User: The target is PhnG, a subunit of alpha-D-ribose 1-methylphosphonate 5-triphosphate synthase from Hyphomicrobiales.

Target sequence: MSDTTPPPRAIEPRESAFNPDRLDRRSWISTLALAPLTDLDALWDGLADKPSFLWLKAPQRGAAMVRARAGGTGQKFNLGEMTITRCVVQLSTGEAGVAYVAGRSCRHAALAAVFDALLQREDEMDGPIRRGVERLAREIAKRRRRVANEVAASKVDFAMLVQEAGR

Starting minibinder: SVEEPIAYFVEKFRKMTEDEAFDYVLNVLEKVKNDKEDFDFYSEAFIKAGEEVFGSPQSMILAIEGFKN

A model of the two together, with the target as the first chain:
Amino acid sequence: MSDTTPPPRAIEPRESAFNPDRLDRRSWISTLALAPLTDLDALWDGLADKPSFLWLKAPQRGAAMVRARAGGTGQKFNLGEMTITRCVVQLSTGEAGVAYVAGRSCRHAALAAVFDALLQREDEMDGPIRRGVERLAREIAKRRRRVANEVAASKVDFAMLVQEAGR
Amino acid sequence: SVEEPIAYFVEKFRKMTEDEAFDYVLNVLEKVKNDKEDFDFYSEAFIKAGEEVFGSPQSMILAIEGFKN
């Protein structure tokens, strides 16, 4: 047997990121939408080089239908419309980022979209933006445990919104 | 077309939140994006007015960067 291939140990450390704490895209989009704007500002201010990108859809306010379940059981009803601010950007390297943020802040939607695009780059697999957003996700989860139902009650099916914006 | 000095934008920004200024800046830059001289003039003025009123140019840089490629 002339197999000179080294053991797969060299590719396991990065590829075996079966780390349950690593955010997938659905989770970081939610984190970016929920994080305080001041935390996103700090992350933006801390970038040594601002990314080159284009507004594919500059931040713009719209309305979304909010549906909720009475008592969380099974009956849905329309709660009403709420303001959603949406944004789509494309990095000069090709990645497209999307944001749908509750409220009226175009700046929040812009930052969330830019960070979604940046997190898709291979050099961010272990990069500072990923670490910063994962830290924010842990802070949000800690607050959610303290204030039990507020975060859970604010459900928007973010994966469906991302699929529609990505089309 | 560049008759609005930095002092004008400082006064305008003082009547706004940082989010409102960001929206305003996006709208202006969209209108002048194809005129390099005007775009550069307004961009510099917005950065300076943002620094003066909001203590940081970073929101204005964010708005401006989306028009550069």

Advisor: Every structure and outcome here comes from computational prediction, not from measurement.

User: The first candidate is E65Y, in binder helix 4, where Glu65 rests against target Phe53. Is it predicted to lose affinity?

Advisor: No, predicted affinity is preserved, and the starting design remains the incumbent. Tyr65 touches target Lys50 and Phe53 and forms a backbone hydrogen bond with the latter, apparently without net benefit.

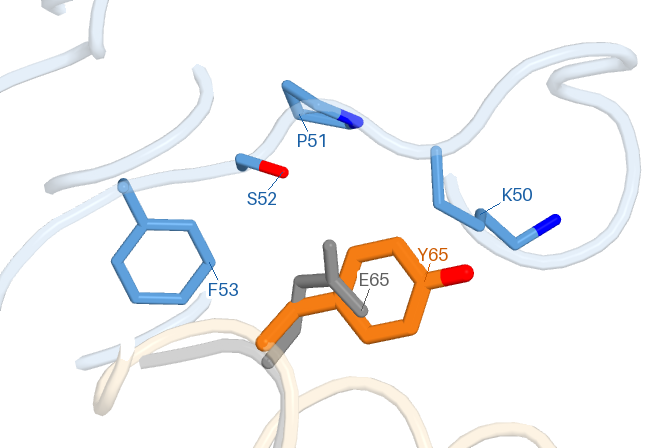
E65Y beside target Lys50, Pro51, Ser52 and Phe53, with the old side chain gray, the new one orange and target residues blue. Each close-up shows one of several predicted models, with close polar atoms joined by dashes; the text follows the consensus of the predictions, so the two can differ.

User: Leu26, in binder helix 2, contacts target Trp55 and Pro59. Would L26M be worth keeping?

Advisor: Yes, predicted binding improves, making this the incumbent. Met26 keeps Trp55 but leaves Pro59. Its flexible side chain may fit the indole ring better than branched leucine does.

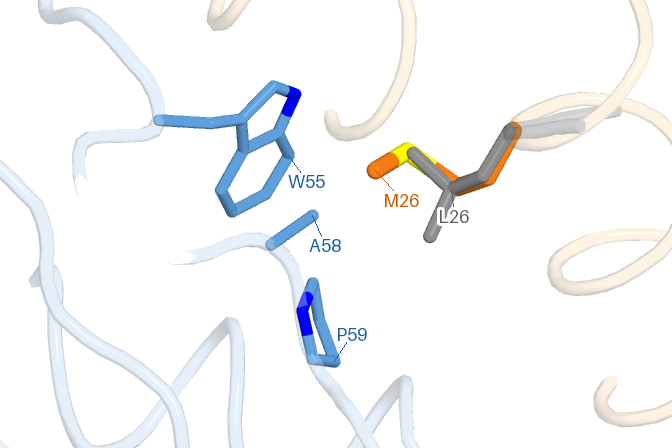
L26M with target Trp55, Ala58 and Pro59.

User: Binder Phe67, in helix 4, also lies against target Trp55. Claim: F67Y and the incumbent bind about equally. True or false?

Advisor: True, about equally in the prediction, so Phe67 stays. Tyr67 keeps the contact, suggesting that the ring does the work and the hydroxyl is merely tolerated.

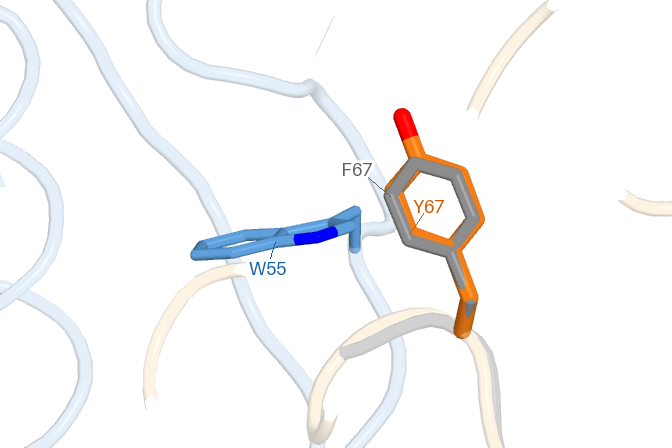
F67Y with target Trp55.

User: F67M replaces that ring beside target Trp55 with a flexible chain. Is this candidate a stronger binder?

Advisor: No, it is predicted to be far weaker. Met67 still reaches Trp55, but binder Ala63 loses its backbone hydrogen bond to that residue. The phenyl ring may help hold the arrangement together.

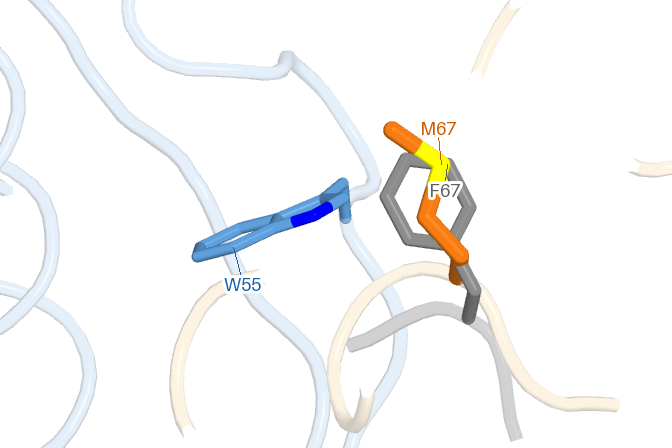
F67M with target Trp55.

User: Next come D35N and Q58S together. Binder Asp35, in a loop, has no stable target contact. Gln58, in helix 4, touches target Asp45 and hydrogen-bonds to Lys50 and, through backbone, Trp44. Does this candidate lose affinity?

Advisor: No, it gains predicted affinity, and both substitutions join the incumbent. Asn35 likewise has no stable contact. Ser58 keeps the Trp44 bond and trades Lys50 for a hydrogen bond to Asp45, while binder Leu62 gains target Ala110. A smaller residue may let the helix settle closer, but neither substitution can be credited alone.

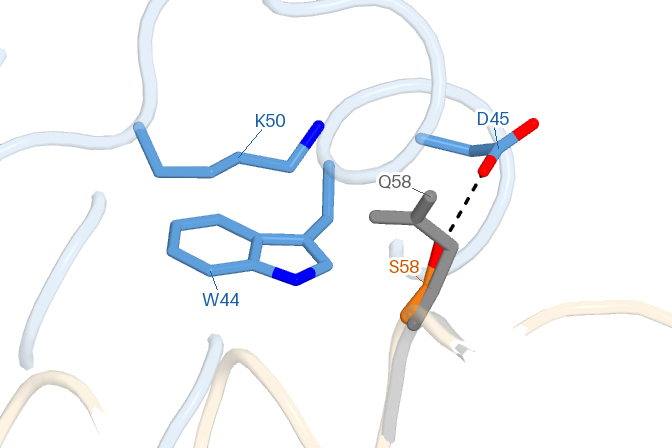
Q58S with target Trp44, Asp45 and Lys50.

User: Back to binder Phe67, against target Trp55: would F67H be worth adopting?

Advisor: No, predicted binding declines. His67 touches and hydrogen-bonds to Trp55, yet binder Ala63 again loses its backbone bond. Phenylalanine and tyrosine preserve that bond while histidine and methionine do not, so a six-membered aromatic ring seems to fit best.

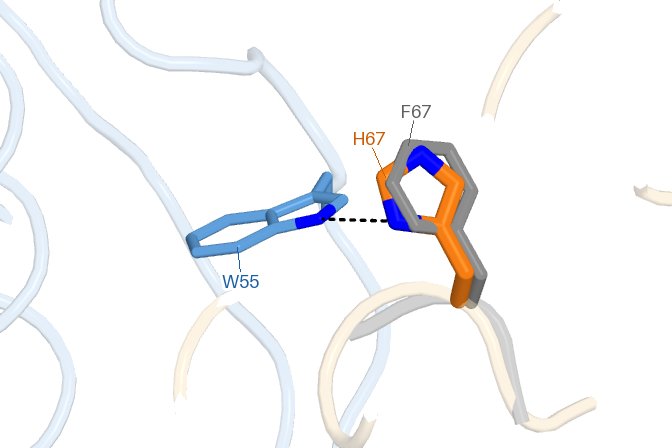
F67H with target Trp55.

User: Binder loop residue Ser56 hydrogen-bonds to target Asp45, and Gly66, in helix 4, pairs backbone to backbone with target Trp55. Claim: S56R with G66R binds about as well as the incumbent. True or false?

Advisor: False; predicted binding is far worse, and the binder cannot be placed reliably. Arginine may obstruct the close backbone approach that glycine allows, though S56R could also contribute.

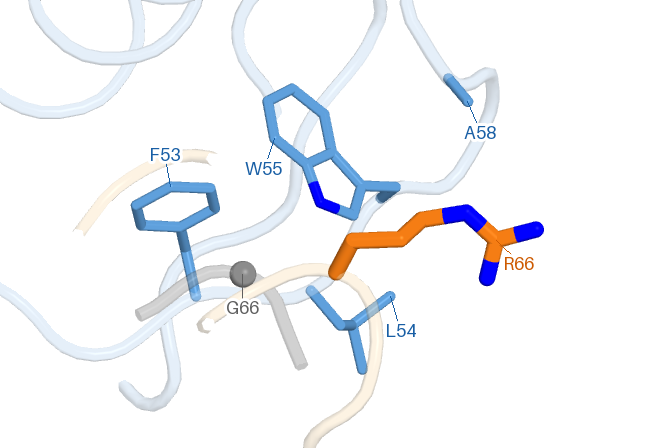
G66R with target Phe53, Leu54, Trp55 and Ala58.

User: Another candidate combines S58N and G66M, replacing the serine bonded to target Trp44 and Asp45 and the glycine bonded to target Trp55. Is it stronger than the incumbent?

Advisor: No, it is expected to be far weaker, with no dependable bound structure. Both candidates that replace Gly66 fare this way, which suggests there is little room for a side chain, although neither isolates that change.

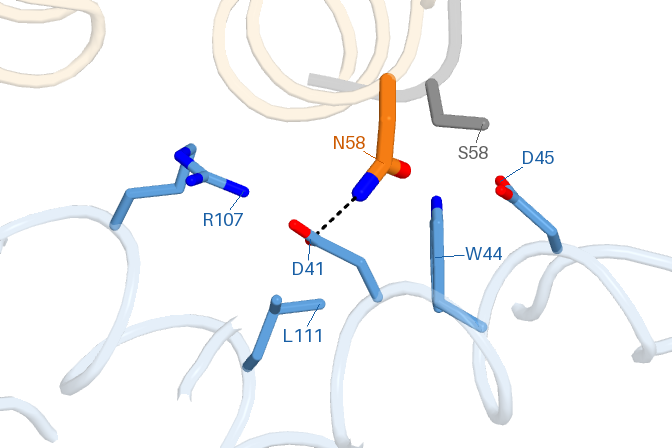
S58N with target Asp41, Trp44, Asp45, Arg107 and Leu111.

User: In binder helix 4, Ser59 hydrogen-bonds to target Arg107, and Leu62 nestles among target Trp44, Phe53, Ala110 and Leu111. Does S59W with L62F lose affinity?

Advisor: Yes, predicted affinity is lost. Trp59 leans on Arg107 without the hydrogen bond, Phe62 additionally reaches target Trp55 and Val114, and binder Glu65 gains target Ser52. However, binder Ser58 loses its hydrogen bonds and binder Glu18 stops packing against Arg107. The combined bulk may pry neighbouring contacts apart.

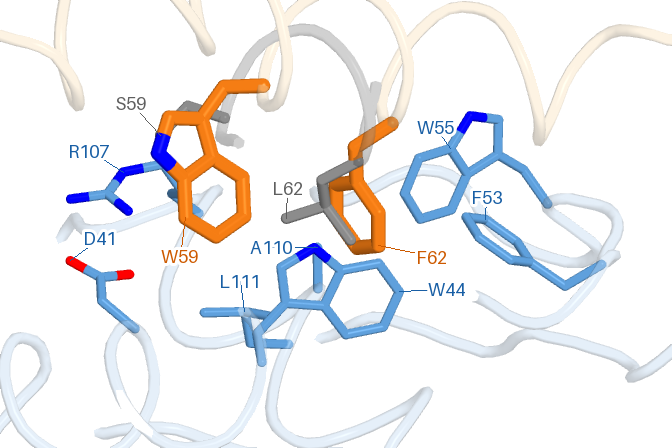
L62F and S59W with target residues including Trp44, Phe53, Trp55 and Arg107.

User: Binder Glu65 now rests against target Lys50 and Phe53. Would E65F be worth keeping?

Advisor: No, predicted binding declines sharply. Phe65 keeps Lys50 and bonds to the Phe53 backbone, but no longer packs against Phe53. Tyrosine kept that packing and was neutral in the starting design, so aromaticity alone is an unlikely cause. The contacts do not fully explain so large a drop.

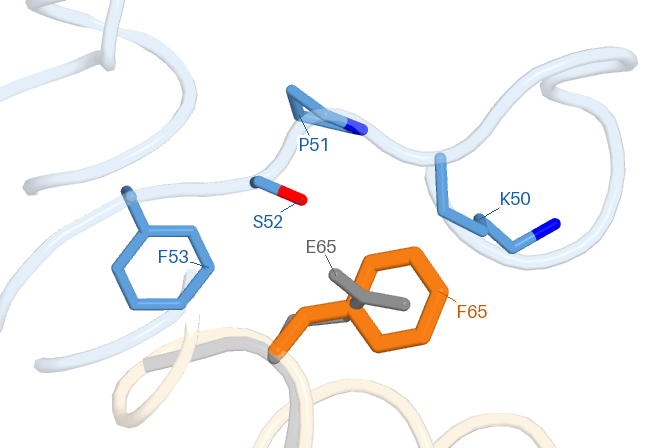
E65F with target Lys50, Pro51, Ser52 and Phe53.

User: Asn69, at the binder's C-terminus, only grazes target Leu54. Claim: N69Q and the incumbent bind about equally. True or false?

Advisor: True, computed binding is about equal, and Asn69 stays. Gln69 makes no lasting contact, so this position probably contributes little.

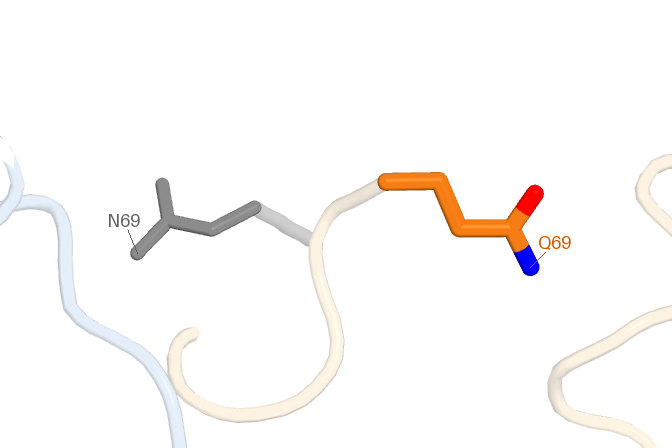
N69Q, with the earlier binder overlaid on the new pose.

User: Ile61, in binder helix 4, touches target Lys50. Is the I61E candidate a stronger binder?

Advisor: Yes, it is predicted to be stronger and becomes the incumbent. Glu61 has no persistent target contact, but binder Glu65 now touches and hydrogen-bonds to target Ser52. Binder Ser58 loses its bond to target Trp44, and binder Leu62 loses target Ala110. Longer-range attraction to Lys50, or better solvation of an exposed position, may explain the gain.

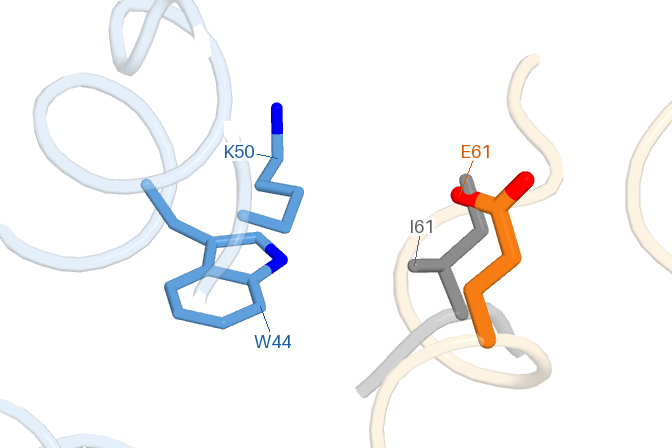
I61E with target Trp44 and Lys50.

User: Glu18, in binder helix 2, lies along target Arg107. Does E18L lose affinity?

Advisor: Yes, modelled affinity falls. Leu18 still touches Arg107, and binder Ser58 regains its bond to target Trp44, but binder Phe22 loses target Trp55. An acidic side chain probably suits the positively charged arginine better.

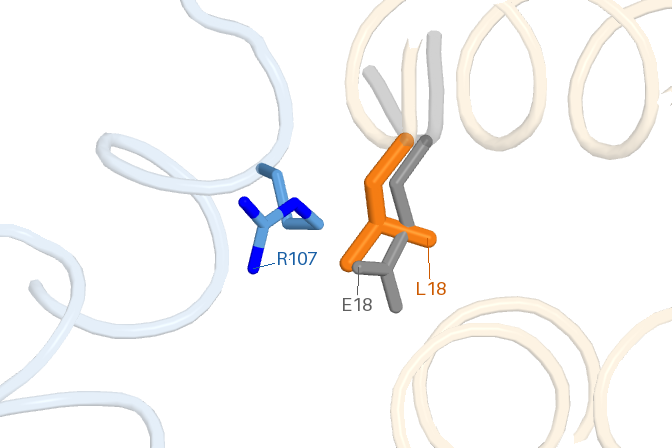
E18L with target Arg107.

User: Ala63, in binder helix 4, makes a backbone hydrogen bond to target Trp55. Would A63W be worth adopting?

Advisor: No, predicted binding declines steeply. Trp63 keeps the bond and presses against target Trp55, Cys106 and Arg107, but the binder shifts. Its Asp19 leaves target Ser105 and Arg107 for salt bridges with Arg61 and Arg104, and its Glu18 loses Arg107. The original fit probably cannot accommodate an indole here.

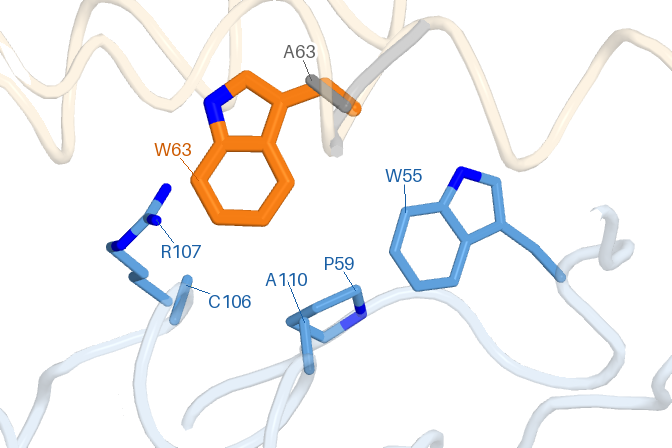
A63W with target Trp55, Pro59, Cys106, Arg107 and Ala110.

User: Lys68, in the binder's tail, just brushes target Phe53 and Leu54. Claim: K68F and the incumbent bind about equally. True or false?

Advisor: False; the candidate is predicted to bind far worse, and its placement is uncertain. The lysine's faint contacts do not explain this.

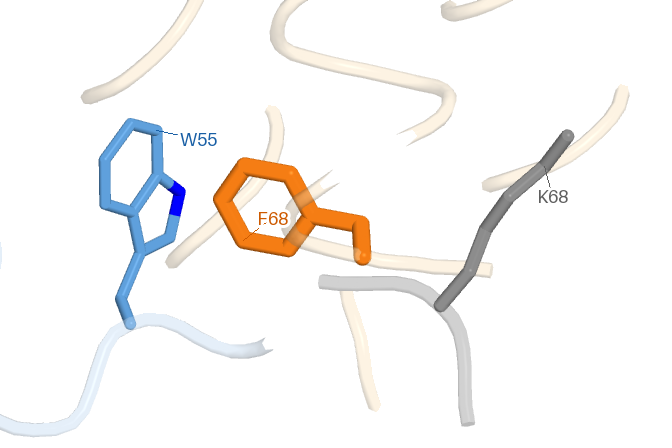
K68F overlaid on the earlier design's pose, with target Trp55.

User: Binder Leu62 sits among target Trp44, Phe53 and Leu111. Is L62V stronger than the incumbent?

Advisor: No, far weaker in the prediction. Val62 retains only Trp44. Binder Ser58 and Glu61 gain contacts with that residue, but binder Phe22 and Ala63 lose theirs with target Trp55, and binder Asp23 loses target Cys106. Valine is probably too short to fill this hydrophobic pocket.

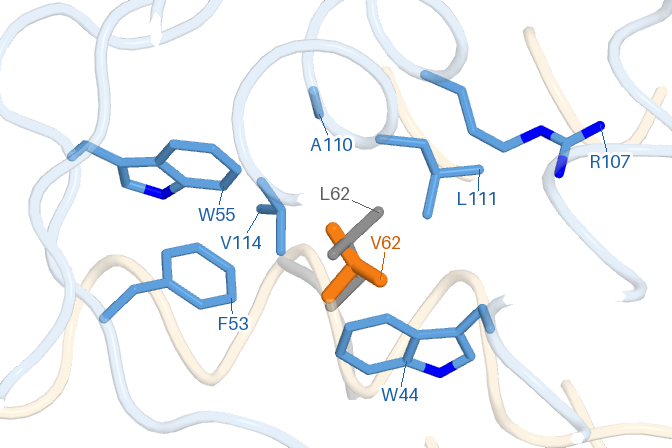
L62V with target residues including Trp44, Phe53, Trp55 and Leu111.

User: Which design is best overall?

Advisor: The incumbent carrying L26M, D35N, Q58S and I61E, which is predicted to bind far better than the start, with a confidently modelled interface.

Final sequence: SVEEPIAYFVEKFRKMTEDEAFDYVMNVLEKVKNNKEDFDFYSEAFIKAGEEVFGSPSSMELAIEGFKN

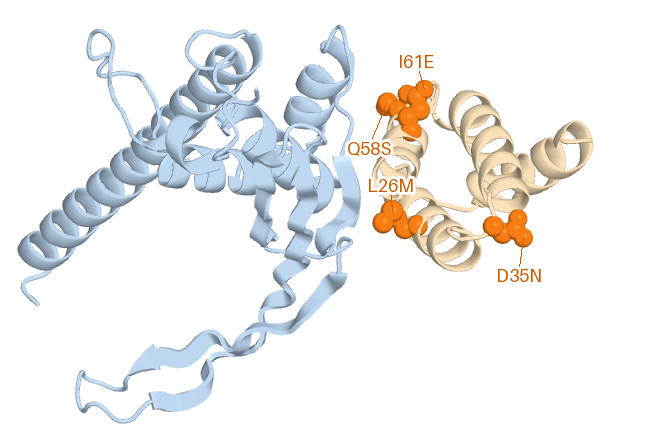
The final complex, with the target pale blue, the binder pale orange and the side chains that differ from the start as orange spheres.

User: What does this target want from a binder?

Advisor: The predictions favor surrounding target Trp55 with hydrophobic binder side chains: Phe22, methionine at 26, and phenylalanine or tyrosine at 67. Binder Ala63 and Gly66 add backbone hydrogen bonds to it and seem best kept small. Leucine at 62 suits the pocket formed by target Trp44, Phe53 and Leu111.

Around that core, they favor acidic and small polar residues. Binder Glu18 and Asp19 meet target Arg107, binder Asp23 pairs with target Arg61, and binder Ser58 and Glu65 hydrogen-bond to target Asp45 and Ser52, respectively. Glutamate is preferred to isoleucine at binder position 61.

In the binder, they disfavor leucine at 18, valine at 62, combined bulk at 59 and 62, large residues at 63 and probably 66, methionine or histidine at 67, and phenylalanine at 65 or 68.